# Fitting a minibinder to a DUF493 domain

The site on this DUF493 domain-containing protein, from a Bacteriovoracaceae bacterium, poses a mixed chemical problem. Its strands expose hydrophobic side chains that need covering and backbone groups that need hydrogen-bond partners, while nearby arginines call for polar company. The starting binder is a helical protein of 66 residues. The structures and binding effects described here may be plausible, but all are computed and none is measured.

Target sequence: MAYFLYTKSPRIEYPCTWVYKLFGKSQDAIRGAVALIAAGRHYTLKPSRSSRNNRYHCMNLELRVMSDEDRRGLSDALGAHEEILLVL

Starting binder: GSIDLANLSREEKKAFVRELRKAVEEGDGAVPEEYKDQFEELAEQVGLRGTPMQAIEKLEEYLEDN

Predicted starting complex, target first:
Amino acid sequence: MAYFLYTKSPRIEYPCTWVYKLFGKSQDAIRGAVALIAAGRHYTLKPSRSSRNNRYHCMNLELRVMSDEDRRGLSDALGAHEEILLVL
Amino acid sequence: GSIDLANLSREEKKAFVRELRKAVEEGDGAVPEEYKDQFEELAEQVGLRGTPMQAIEKLEEYLEDN
């Protein structure tokens, strides 16, 4: 009885390399958002797949994150940026 | 993820979204890697929404209303 469905998810150990999937209307718009939000950080940003109807682009942002607060803060900032449609 | 989502009933989709919410809450806003493709597929159906929790909230509204 001492086990829950959520215990199957591994806890995040920091620091670690994290990958965000970013969706936007153009690769350049996504690059601009990342350059602003991740200014001063080392990261890679690579195209992924586009949407099935080519209405959006997906890029993978990979960088080191230092804590839950760091990772969540980046996710929140990216998701709040006008050019980012969705961050996963 | 091409997949199981296309064959799910409305109630099965609602159950999956409940599990997504729990997983994202447990991960402090992070979507587990094994769910990202399915999450993206569902989010496309209701419009892409900023953060994972924003997208989940929209999915929940859509499934309750439809």

Each round makes substitutions in the reference, the best binder so far, and is judged against it.

## Round 1: D28K/E40P

Binder D28, in a loop, forms salt bridges with target R71 and R72 but lies near the like-charged D68. E40, in binder helix 2, rests against target F23 and hydrogen-bonds to Y56.

The variant is a far poorer predicted binder and cannot be placed reliably. Lysine may repel the arginines and proline may disrupt the helix, but their effects are not separated.

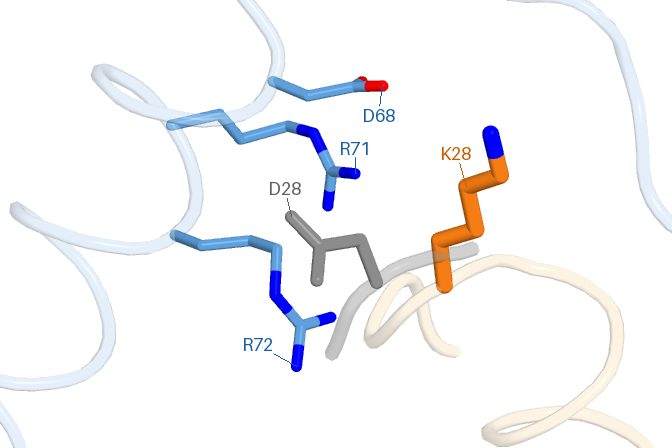
D28K beside target D68, R71 and R72, with the old side chain gray, the new one orange and target residues blue. Throughout, dashed lines are the polar contacts of just the one model drawn; the description keeps to bonds found in a majority of the models.

## Round 2: E44L/G50V/T51Y

E44, in binder helix 2, pairs with target R52 and hydrogen-bonds to Y56. In the following loop, G50 makes backbone hydrogen bonds with target L85 and V87, while T51 only grazes the surface.

The modelled interface deteriorates sharply, leaving no dependable binding mode. Leucine cannot supply the polar contacts, and valine may distort the backbone pairing that glycine allows.

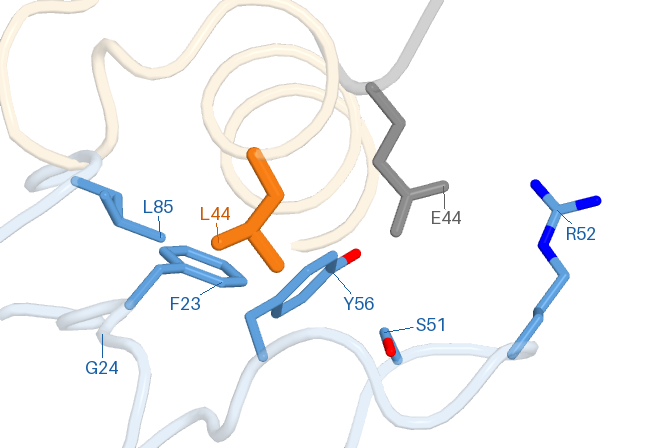
E44L laid onto the reference pose, near target F23, R52 and Y56.

## Round 3: R18K/D28N

R18, in binder helix 1, has no lasting target contact. Binder D28 sits between attraction to target R71 and R72 and repulsion from D68.

This pair is predicted to bind more tightly and becomes the reference. N28 keeps a backbone hydrogen bond to R71 and hydrogen-bonds to R72, while K18 remains uninvolved. Relief of repulsion plausibly outweighs the lost salt bridges, although D28N is not tested alone.

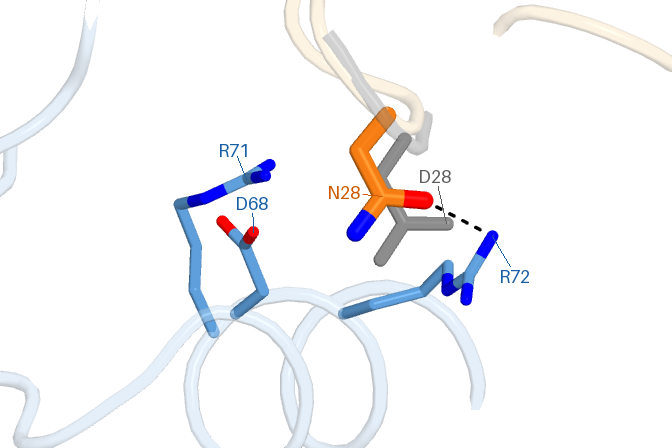
D28N among target D68, R71 and R72.

## Round 4: E26A/F39L/R49K

On the binder, E26 in helix 1 hydrogen-bonds to target S9, F39 in helix 2 leans on target L88, and loop residue R49 pairs its backbone with target L85.

The combination outperforms the reference in silico and is carried forward. A26 gives up S9, while L39 and K49 preserve their predecessors' contacts. Binder E19 now meets target L5 and binder P52 reaches L88, though binder K36 loses a hydrogen bond to target V19. The smaller leucine may let the surfaces settle together, but this round cannot apportion credit.

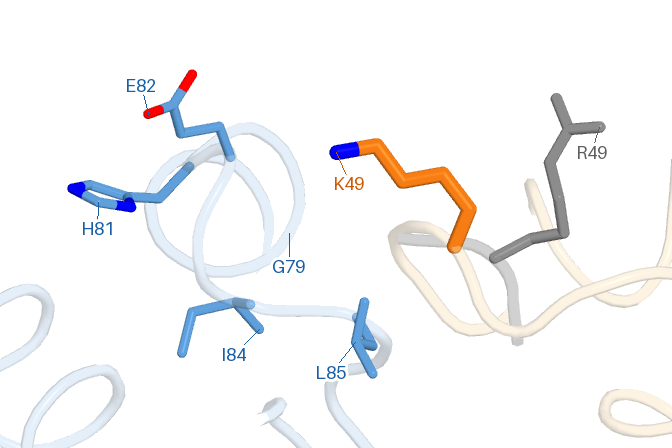
R49K near target E82, I84 and L85.

## Round 5: K36F/A43R/E44Q

All three positions lie in binder helix 2. K36 lies against target K21 and L88, A43 skims L86, and E44 contacts Y56.

Predicted binding is much weaker. F36 keeps the same partners and R43 reaches target Y56, L85 and L86, but Q44 disengages and binder L48 loses Y56 and L85. The long arginine may be displacing L48 from its patch.

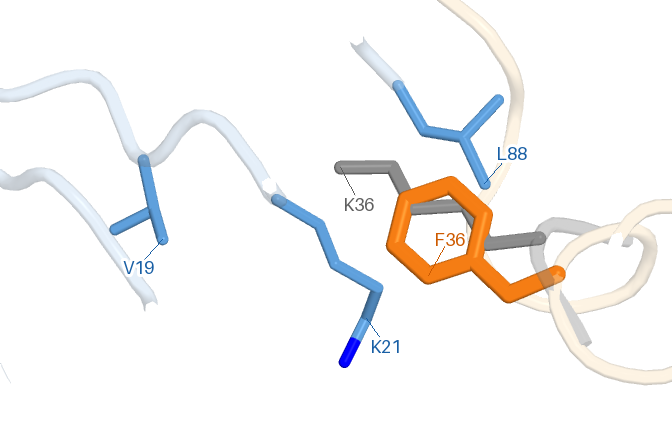
K36F beside target V19, K21 and L88.

## Round 6: N28Q/G29Q/E40D

Binder N28 has a backbone hydrogen bond to target R71, and G29 brushes R71 and R72. Binder E40 engages target F23 and Y56 and forms a salt bridge with R52.

These substitutions are expected to hurt badly, and no trustworthy complex emerges. Aspartate may be too short for E40's contacts, or the loop may need glycine's flexibility.

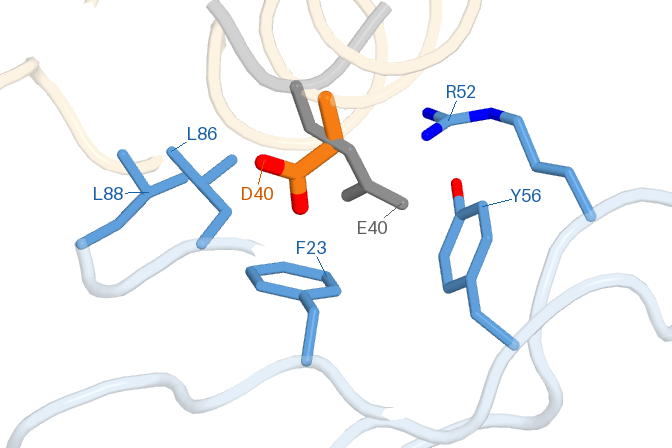
E40D overlaid on the reference pose, with target F23, R52 and Y56.

## Round 7: L48I/K49I

Binder loop residue L48 nestles against target Y56, L85 and L86, and K49 pairs with the L85 backbone.

The variant underperforms heavily in silico. I48 retains its partners, but I49 loses the backbone bond, and binder E40 and E44 stop hydrogen-bonding to Y56. Adjacent side chains that branch close to the backbone may reshape the loop.

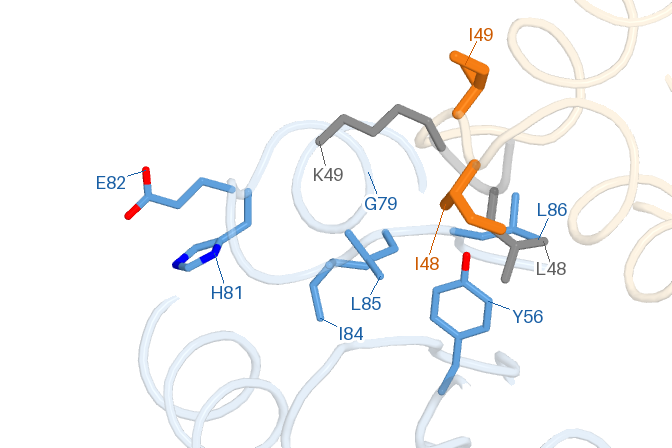
L48I/K49I with target Y56, L85 and L86.

## Round 8: G29E/Y35L/P52W

Binder loop residues G29 and Y35 make only glancing contacts, the first with target R71 and R72, the second with L5 and Y6. P52, in binder helix 3, sits on target V87 and L88.

The result is a much poorer predicted binder whose placement is uncertain. Tryptophan may be too bulky for proline's space, though the lost glycine could also matter.

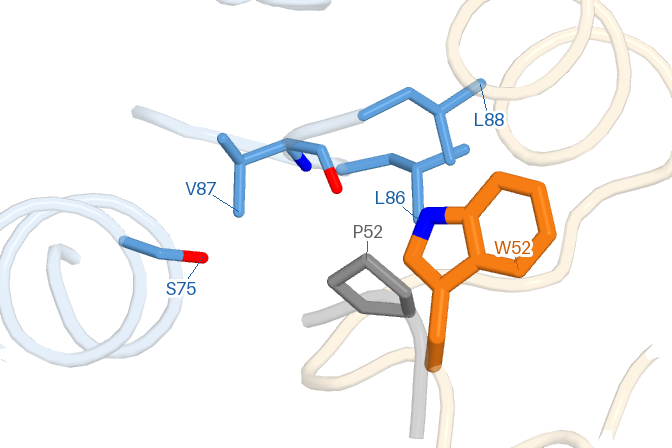
P52W superimposed on the reference pose, near target S75, V87 and L88.

## Round 9: L39F/T51V

Binder L39 contacts target L88, while T51 lies loosely beside target S75, D76, G79, L86 and V87.

The modelled interface deteriorates. F39 still meets L88 and V51 stays peripheral. Binder L48 gains target F23, but binder P52 loses V87, suggesting that the larger ring or the branched valine disturbs nearby packing.

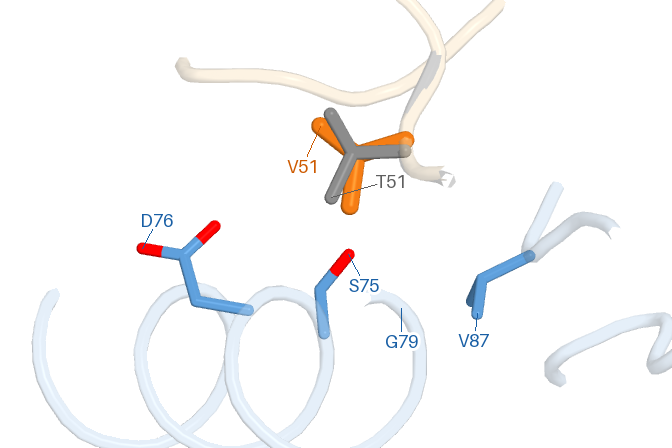
T51V beside target S75, D76, G79 and V87.

## Round 10: Y35L/E40M

Binder Y35 lightly touches target L5 and Y6. E40 combines contact with target F23 and polar bonds to R52 and Y56.

This variant is predicted to bind more weakly. L35 has no steady partner, and M40 lies against F23 and Y56 without the salt bridge or hydrogen bond. Hydrophobic contact alone probably does not replace the carboxylate, although Y35L may contribute.

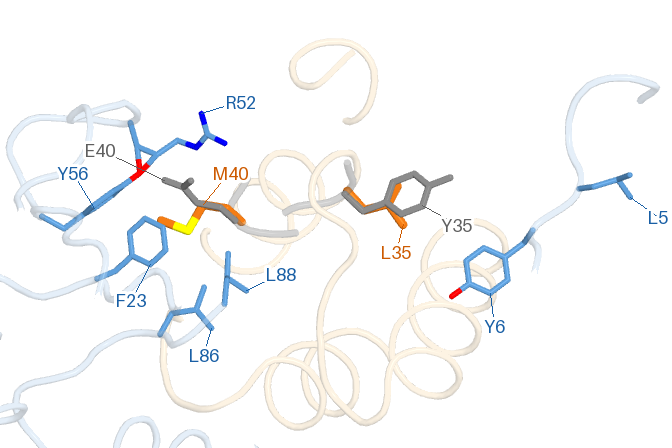
Y35L/E40M with target L5, Y6, F23, R52 and Y56.

## Round 11: E44D

Binder E44 rests on target Y56 and hydrogen-bonds to it.

The shorter acid gives a better predicted binder and becomes the reference. D44 still touches Y56 but trades the hydrogen bond for a salt bridge with target R55, and binder L48 gains F23. Removing one methylene appears to position the charge better.

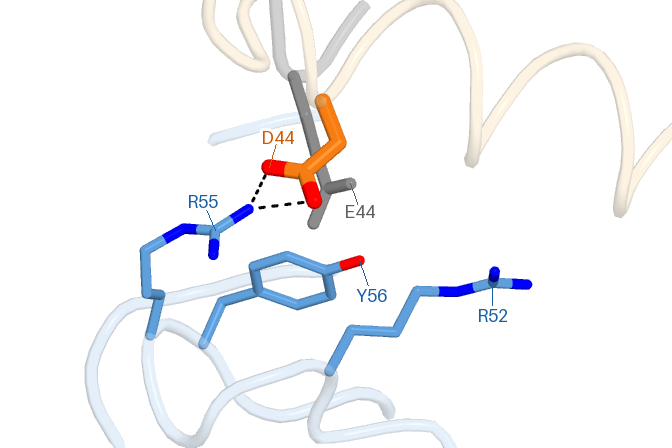
E44D among target R52, R55 and Y56.

## Round 12: Y35F/K36Y/T51G

In this reference, binder Y35 contacts target L5. K36 lies along target K21 and L88 and hydrogen-bonds to the V19 backbone, while T51 remains marginal.

In silico, the variant falls far behind, and the binder shifts position. F35 leaves L5, Y36 lacks the V19 bond, and binder L48 loses target F23 and Y56. New contacts with target S9 and D68 apparently cannot offset these losses.

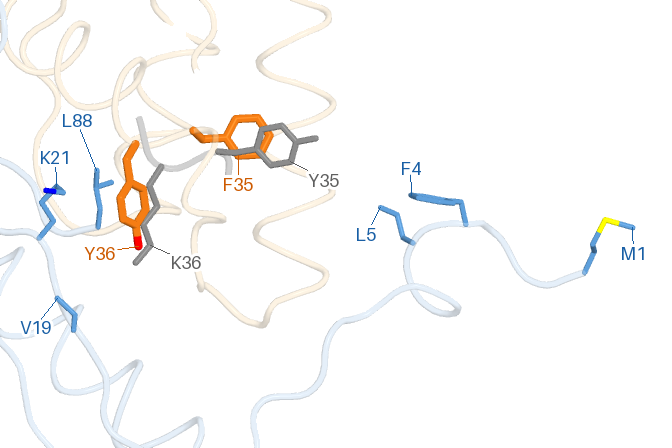
Y35F/K36Y near target L5, V19, K21 and L88.

## Round 13: A30L/K36R/L48K

Binder loop residue A30 touches target W18, K36 bonds to target V19, and L48 covers target F23, Y56, L85 and L86.

Binding is predicted to be far weaker, with no reliable arrangement of the partners. Placing a charge in L48's hydrophobic patch is a likely cost, though the larger residues at 30 and 36 may add to it.

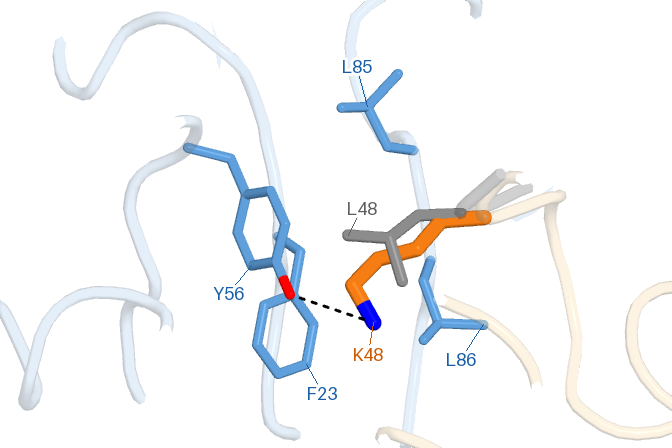
L48K with target F23, Y56, L85 and L86.

## Round 14: L39F

Binder L39, which rests against target L88, changes alone here.

Phenylalanine is expected to hurt. It maintains contact with L88, but binder P52 loses its own. As in round 9, F39 accompanies reduced P52 packing, which suggests that leucine leaves more room and contributes to the gain in round 4.

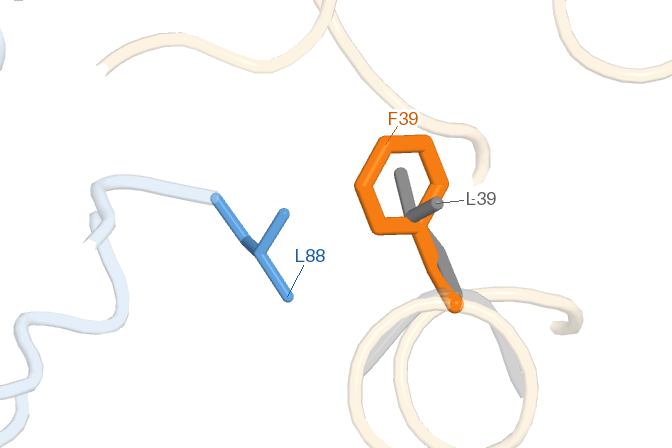
L39F beside target L88.

## Round 15: L20F/L48F/K49E

L20, in binder helix 1, has no persistent target contact. Binder L48 occupies the patch around target F23 and Y56, and K49 bonds to the L85 backbone.

The modelled interface deteriorates greatly. F20 stays uninvolved and E49 keeps the backbone bond, but F48 loses F23, and target L88 exchanges binder P52 for V31. The ring at 48 may fit poorly, though these modest changes do not fully explain the drop.

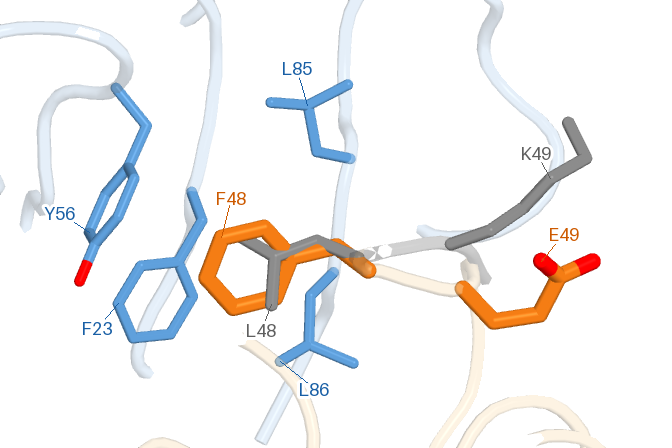
L48F/K49E with target F23, Y56, L85 and L86.

## Round 16: Y35S/K49R/T51H

Binder Y35 leans on target L5, K49 pairs with target L85, and T51 skirts the target helix around S75.

The variant is a far poorer predicted binder. S35 merely grazes target T7, R49 keeps the backbone bond, and H51 stays peripheral. Binder D44 loses Y56 and L48 loses F23, so the cost may combine lost aromatic packing with a disturbance farther along the interface.

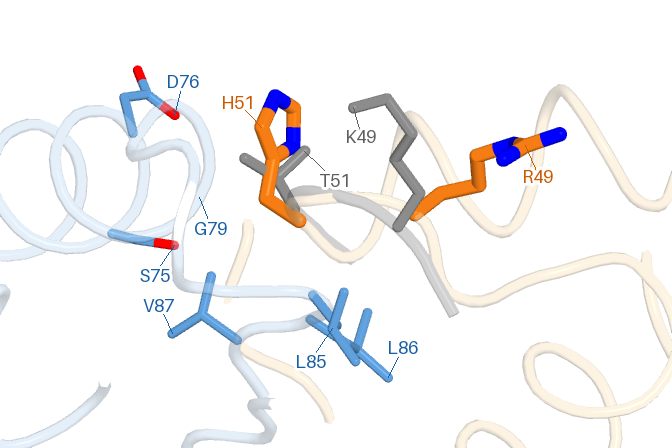
K49R/T51H near target S75, D76, L85 and V87.

## The resulting design

The best design is the round 11 reference, carrying R18K/E26A/D28N/F39L/E44D/R49K. It is a far better predicted binder than the start, and its interface is modelled with confidence.

Final binder: GSIDLANLSREEKKAFVKELRKAVEAGNGAVPEEYKDQLEELADQVGLKGTPMQAIEKLEEYLEDN

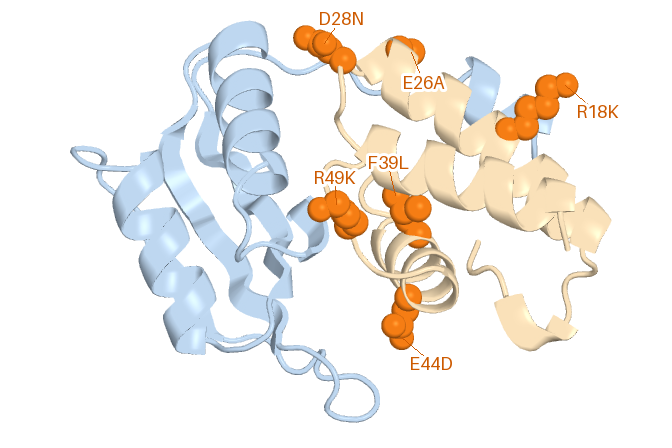
The final complex, with the target pale blue, the binder pale orange and side chains that differ from the start as orange spheres.

## What this target wants

The predictions favor moderately sized hydrophobic groups at the center: binder L48 against target F23, Y56, L85 and L86, L39 against L88, and P52 against V87 and L88. The backbones of binder K49 and G50 pair with the target strand, while A30, Y35 and K36 add contacts with target W18, L5 and V19, respectively.

Around this center, they favor charge matched to its surroundings: glutamate at binder position 40 for target R52 and Y56, aspartate at 44 for R55, and neutral asparagine at 28, where target D68 adjoins the arginines.

Only the preferences for D44 over glutamate and L39 over phenylalanine are tested alone. The combined substitutions more tentatively argue against replacing L48, enlarging G29, A43, G50 or P52, placing aromatics at 36, or removing the carboxylates at 40 and 44.